Student: The target is a phage head-tail adapter protein from Bacillus.

Target sequence: MRYDEKVEYLAIEYVTNEMNDKIPIEKPIGVFDSLLTPFSLQETQVYGASYTKTNVKVLCRDPQSFNARILKVENQKYEILEKRDYKKVFLFICKKVVGKNVNSN

Starting minibinder: NNPKTAVEIFVEVVKELTKKYPDDEDFVEDAESAAFVAKDNNMSASRLLDSARFMMADHEDREEEFISLFKEKVAQQ

Tutor: Every structure and binding outcome here is a computed prediction, and nothing has been measured.

Student: The first trial combines the binder edits p.Asp40Gly, p.Met55Asp and p.Glu63Lys. What happens?

Tutor: Predicted affinity decreases sharply from the starting design, our incumbent, and no reliable complex emerges. Asp40, in helix 2, originally hydrogen-bonds to and rests against target Tyr86. Met55, in helix 3, touches target Val89, while Glu63, in helix 4, has no lasting contact. Glycine removes a side chain and aspartate puts charge beside a hydrophobic residue, so either could contribute.

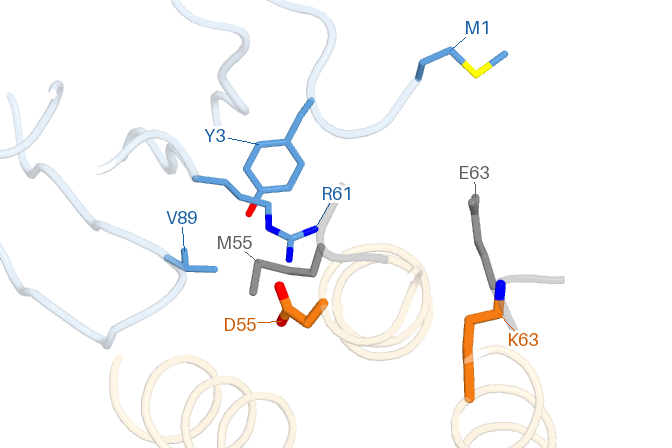
Edits p.Met55Asp and p.Glu63Lys with target Tyr3, Arg61 and Val89; old side chains are gray, new ones orange and target residues blue. These views use one predicted model apiece and draw its polar contacts as dashes; the discussion ignores those that don't recur across predictions.

Student: What about p.Arg53Met?

Tutor: It is predicted to be strongly deleterious. Arg53, in helix 3, lies against target Tyr3, but with methionine the binder has no dependable placement. Arginine's charged, flat tip may suit that aromatic ring better than a neutral chain does.

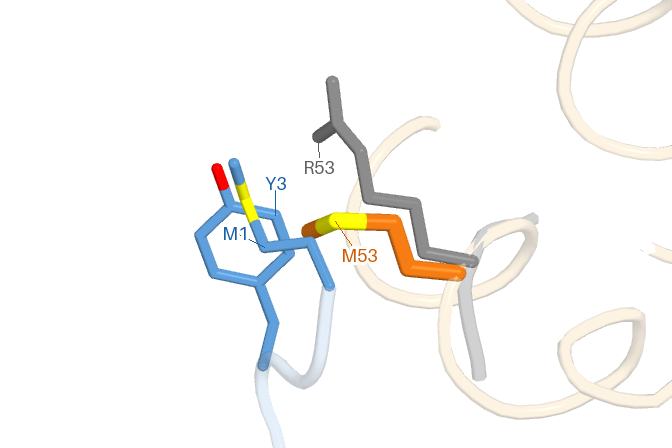
Edit p.Arg53Met, overlaid on the earlier pose, with target Met1 and Tyr3.

Student: And p.Asp40Leu?

Tutor: Predicted affinity decreases greatly, and the binding mode becomes uncertain. Leucine is close to aspartate in size but cannot hydrogen-bond to target Tyr86, which suggests that this position needs polarity as well as shape.

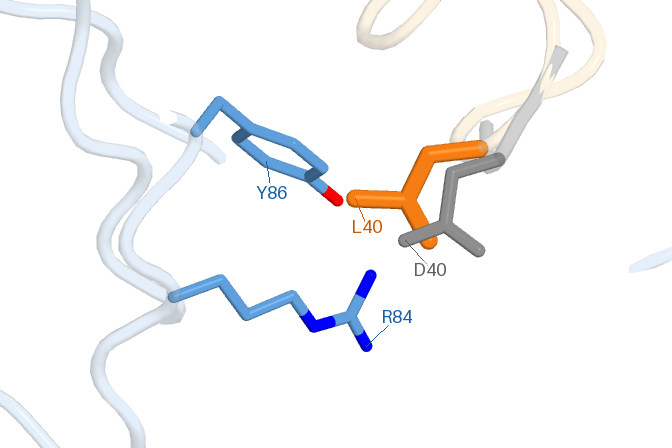
Edit p.Asp40Leu, overlaid on the earlier pose, with target Arg84 and Tyr86.

Student: How does p.Glu63Ala fare?

Tutor: It is predicted to be neutral, so the incumbent stays. Neither side chain at this helix 4 position keeps contact with the target. Binder Phe54 gains a contact with target Tyr3, without evident benefit.

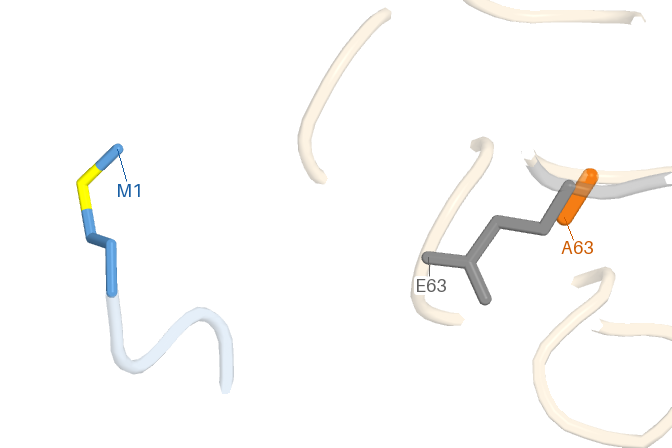
Edit p.Glu63Ala with target Met1.

Student: What does p.Phe54Leu do?

Tutor: It is predicted to be highly deleterious. From helix 3, Phe54 nestles among target Asp4, Asp33, Ser34, Leu35, Leu59, Cys60 and Arg61. Leucine yields no trustworthy complex. Although hydrophobic, its branched shape may fit poorly where a flat ring sat.

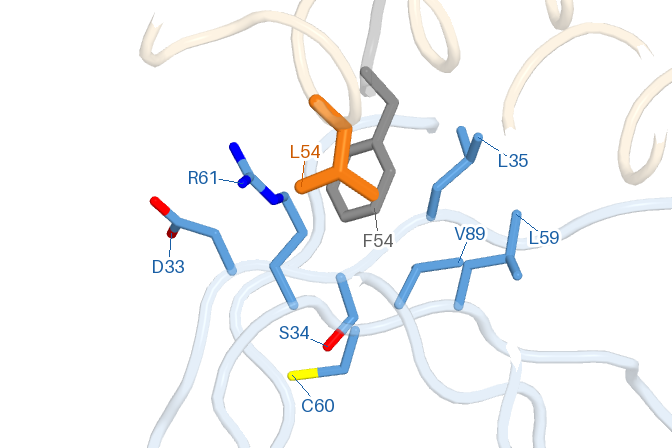
Edit p.Phe54Leu with target Ser34, Leu35, Leu59 and Arg61.

Student: And p.Phe54Tyr?

Tutor: Again, predicted affinity decreases steeply, with no settled binding mode. Tyrosine keeps the ring but adds a hydroxyl, which may lack room or a hydrogen-bond partner in the pocket around target Leu35 and Leu59.

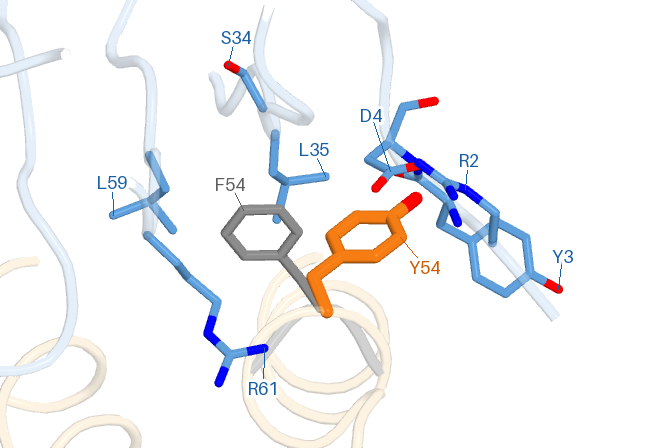
Edit p.Phe54Tyr, overlaid on the earlier pose, with target Asp4, Leu35 and Leu59.

Student: What comes of p.Ser33Asn?

Tutor: The edit is predicted to be deleterious. Ser33, in helix 2, hydrogen-bonds to the backbone of target Tyr86 and fits against target Lys88. Asparagine keeps the bond but loses the Lys88 contact, so a smaller side chain seems to sit better against this loop.

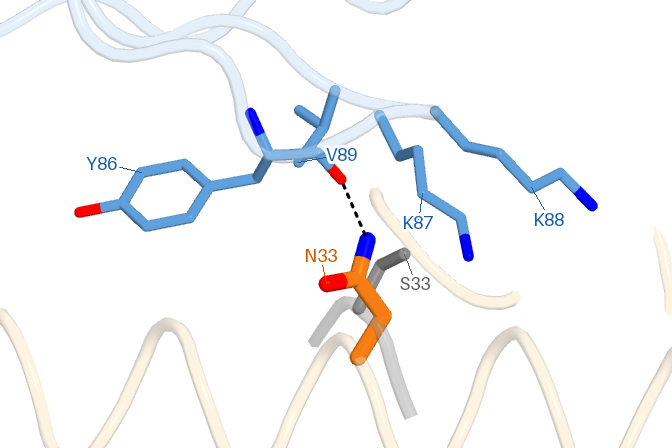
Edit p.Ser33Asn with target Tyr86, Lys87 and Lys88.

Student: How about p.Asn42Leu, p.Asp50Tyr and p.Phe54Gln together?

Tutor: Predicted affinity decreases drastically, leaving no credible arrangement. The binder's loop residue Asn42 had hydrogen-bonded to target Gln42, which leucine cannot do. Asp50, in helix 3, had touched target Tyr3 and Leu35, and tyrosine is much bulkier. Glutamine replaces the Phe54 ring with a polar chain. That last edit is a natural suspect, but the effects cannot be separated.

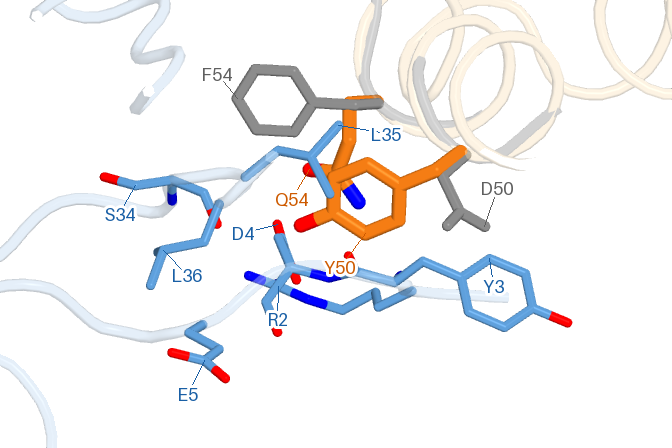
Edits p.Phe54Gln and p.Asp50Tyr, overlaid on the earlier pose, with target Tyr3, Asp4 and Leu35.

Student: What of p.Asp40Tyr, p.Arg53Gln and p.Met55Glu?

Tutor: This set is predicted to be severely deleterious, and the binder's position is unresolved. It swaps the small acid at target Tyr86 for a large ring, removes the positive charge by target Tyr3, and introduces an acid by target Val89. Any of these could matter.

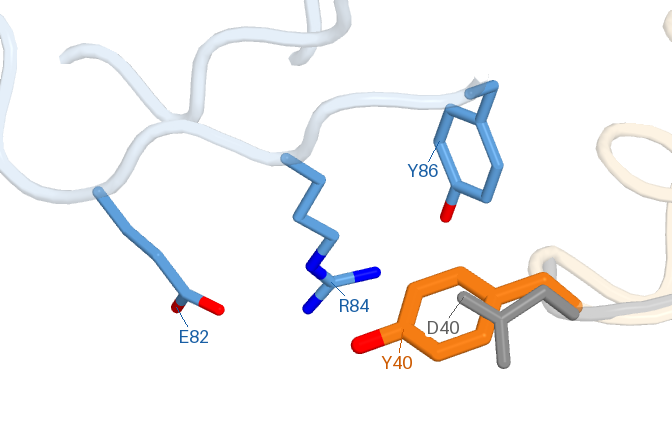
Edit p.Asp40Tyr, overlaid on the earlier pose, with target Glu82, Arg84 and Tyr86.

Student: Next come p.Met43Leu, p.Arg53Ala and p.Phe54Trp.

Tutor: Predicted affinity decreases by a wide margin, without a convincing complex. The binder's loop residue Met43 had only grazed target Leu59. Alanine probably cannot reach target Tyr3 as Arg53 did, and tryptophan may overfill the Phe54 pocket, though no edit is isolated.

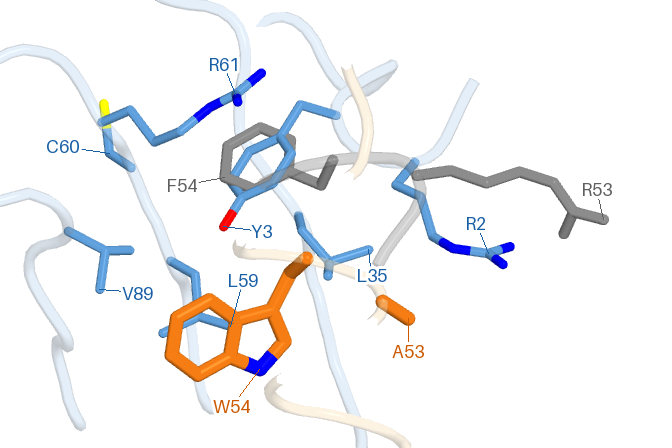
Edits p.Phe54Trp and p.Arg53Ala with target Tyr3, Leu35, Leu59 and Arg61.

Student: What happens with p.Phe36Met?

Tutor: It is predicted to be beneficial, and this design becomes the incumbent. Both side chains lean on target Tyr86 from helix 2, so the contacts alone do not explain the gain. Flexible methionine may adapt to that ring more easily than phenylalanine.

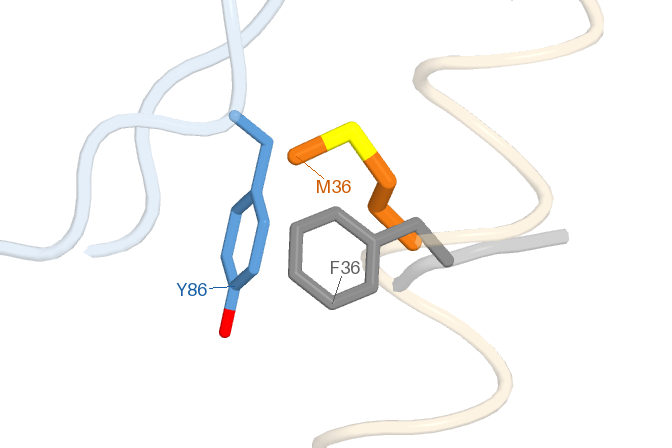
Edit p.Phe36Met with target Tyr86.

Student: With Met36 in place, what does p.Asn41Tyr do?

Tutor: Predicted affinity decreases. Asn41, in helix 2, hydrogen-bonds to target Lys57, Arg84 and Tyr86. Tyrosine instead presses against target Lys57, Tyr86 and Leu91. That packing apparently cannot replace the bonds a compact amide makes, as both donor and acceptor.

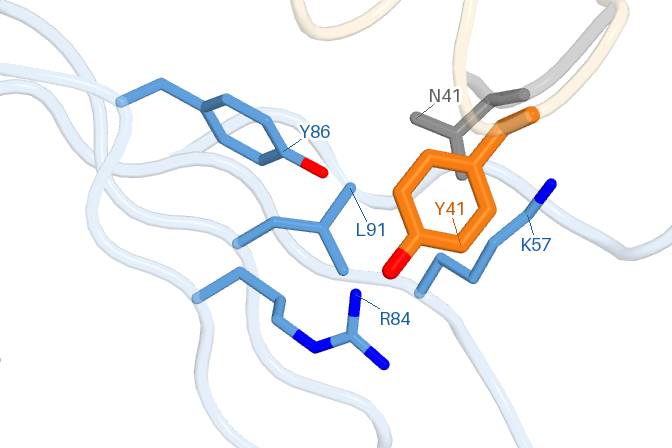
Edit p.Asn41Tyr with target Lys57, Arg84, Tyr86 and Leu91.

Student: And p.Asp30Phe, p.Asp50Asn and p.Asp61Lys?

Tutor: Together they are predicted to be deleterious. In helix 2, Asp30's salt bridges to target Arg61 and Lys88 give way to phenylalanine packing on the same residues. Asn50 only brushes target Leu35, whereas Asp50 lay against it and target Tyr3. Binder position 61, in helix 4, has no stable contact either way. Elsewhere, binder Met36 gains target Lys87 and binder Met55 loses target Arg61. Removing so much negative charge might disfavor this basic patch, but the cause is unresolved.

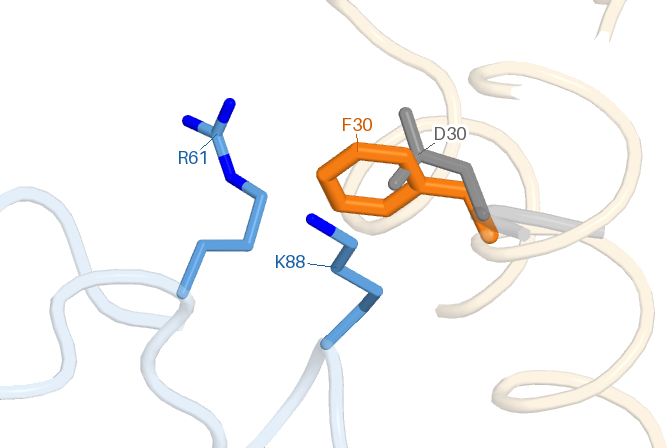
Edit p.Asp30Phe with target Arg61 and Lys88.

Student: What about p.Asp30Phe with p.Lys39Glu and p.Arg47Pro?

Tutor: Predicted affinity increases, and all three edits enter the incumbent alongside Met36. Phe30 again trades salt bridges for packing on target Arg61 and Lys88, whose long chains offer nonpolar surface. Position 39, in helix 2, stays out of regular contact, though its new charge might suit the target's basic residues. Pro47 keeps Arg47's contact with target Pro38 and sits early in helix 3, where proline is often tolerated. No single edit earns the credit, since Phe30 appears in both a losing and a winning set.

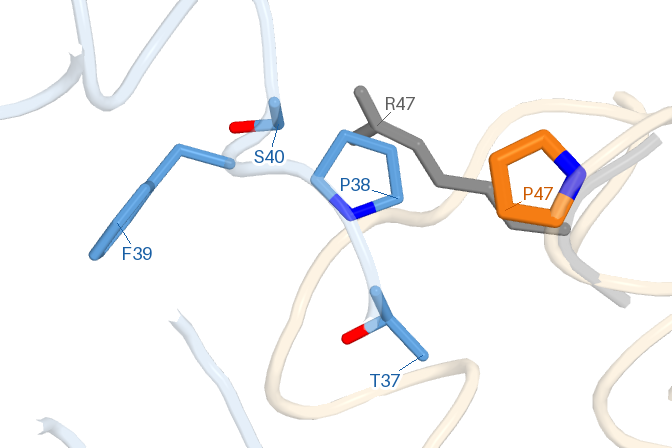
Edit p.Arg47Pro with target Thr37, Pro38, Phe39 and Ser40.

Student: How does p.Ser33Trp compare with this incumbent?

Tutor: It is predicted to be very deleterious, and no reliable placement remains. Ser33 here hydrogen-bonds to the backbone at target Tyr86 and Lys88. Tryptophan is probably too large for such a close approach, consistent with the milder loss for asparagine.

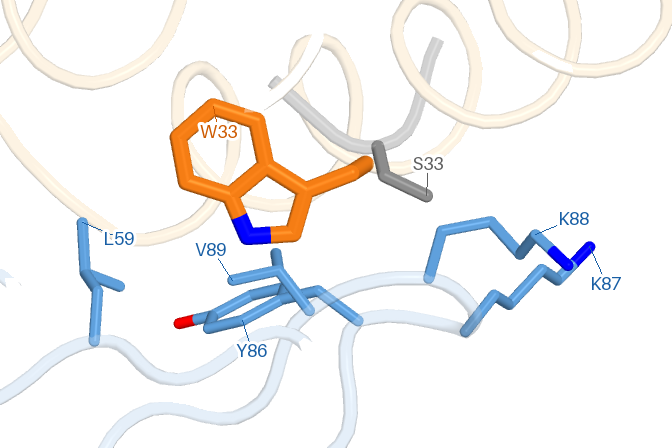
Edit p.Ser33Trp, overlaid on the earlier pose, with target Tyr86, Lys87 and Lys88.

Student: What follows from p.Asp50Glu, p.Ser51Ala and p.Arg53Ser?

Tutor: Predicted affinity decreases. Along helix 3, Glu50 only skims target Leu35, where Asp50 packed, and Ser53 merely grazes target Arg2 and Tyr3, where Arg53 rested on Tyr3. Position 51 stays in faint contact with target Leu35 and Leu59. Binder Val37 also loses target Leu59, and binder Met55 loses target Arg61. The interface seems to loosen, though the edits cannot be judged individually.

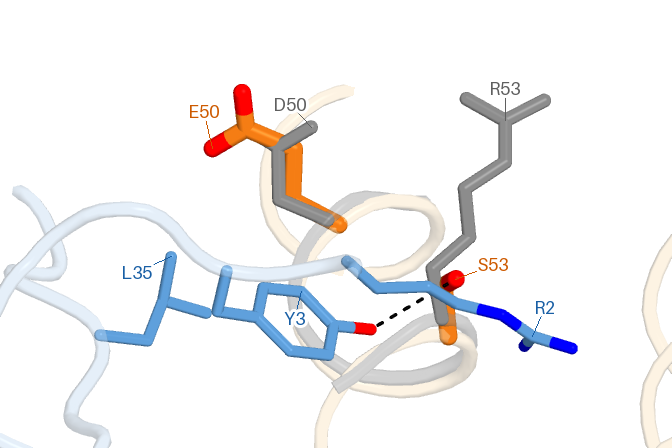
Edits p.Arg53Ser and p.Asp50Glu with target Arg2, Tyr3 and Leu35.

Student: And p.Phe54Ala?

Tutor: It is predicted to be deleterious. Of the ring's former partners, alanine retains only target Leu35, presumably leaving the pocket underfilled. Binder Val37 gains target Val89, while binder Asp40 loses a salt bridge to target Arg84. The complex persists, unlike with leucine or tyrosine, but those were compared with a different incumbent, so alanine is not necessarily better tolerated.

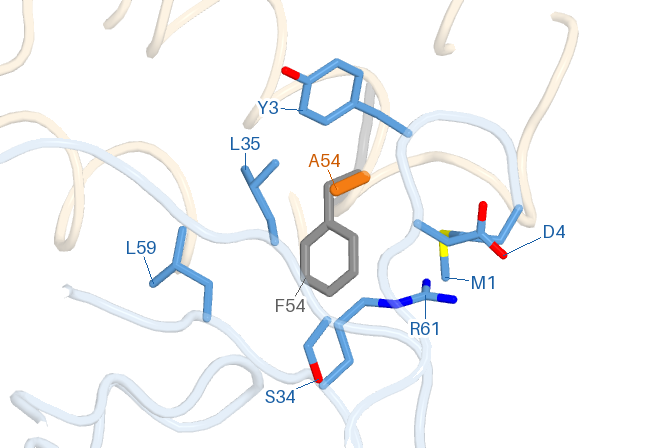
Edit p.Phe54Ala with target Asp4, Ser34, Leu35, Leu59 and Arg61.

Student: What about p.Asn41Phe, p.Phe54Ile and p.Met55Trp?

Tutor: Predicted affinity decreases dramatically, with no well-defined complex. Phenylalanine cannot make Asn41's hydrogen bonds to target Lys57, Arg84 and Tyr86, and isoleucine lacks Phe54's flat ring. Tryptophan adds bulk where Met55 met target Arg61 and Val89. Each could contribute.

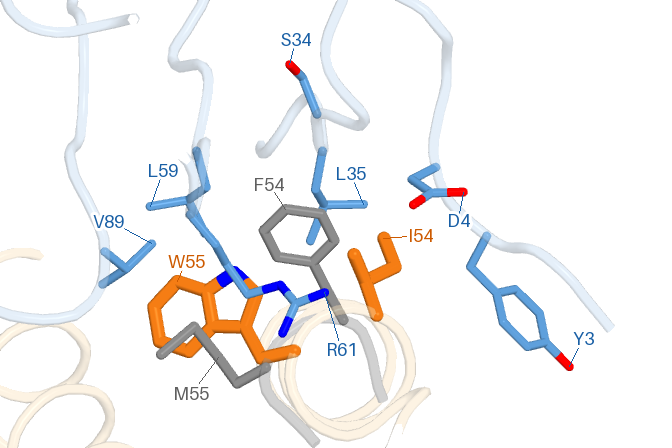
Edits p.Phe54Ile and p.Met55Trp, overlaid on the earlier pose, with target Leu35, Leu59, Arg61 and Val89.

Student: Which design is best overall?

Tutor: The one carrying p.Asp30Phe, p.Phe36Met, p.Lys39Glu and p.Arg47Pro. Its predicted affinity is far higher than at the start, and its interface is modelled with confidence.

Final sequence: NNPKTAVEIFVEVVKELTKKYPDDEDFVEFAESAAMVAEDNNMSASPLLDSARFMMADHEDREEEFISLFKEKVAQQ

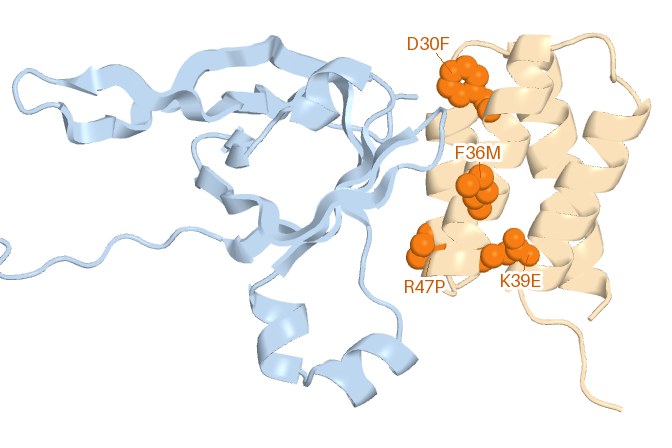
The final complex, with the target pale blue, the binder pale orange and side chains that differ from the start as orange spheres.

Student: So what does this target want from a binder?

Tutor: The predictions favor a binder whose helix 3 places phenylalanine at 54 in the pocket by target Leu35, Leu59 and Arg61. Beside it, they favor keeping Arg53 on target Tyr3, as well as Asp50 on target Leu35 and Met55 on target Val89, though those last two were only changed in combinations.

On helix 2, they favor a small serine at 33 against the target's loop backbone, methionine at 36 on target Tyr86, and compact polar side chains, Asp40 and Asn41, bonding to target Tyr86 and Arg84. Binder Phe30, Glu39 and Pro47 are supported as a group.

They disfavor reshaping the ring at 54, enlarging 33, replacing Arg53, and trading the hydrogen bonds at 40 or 41 for hydrophobic bulk.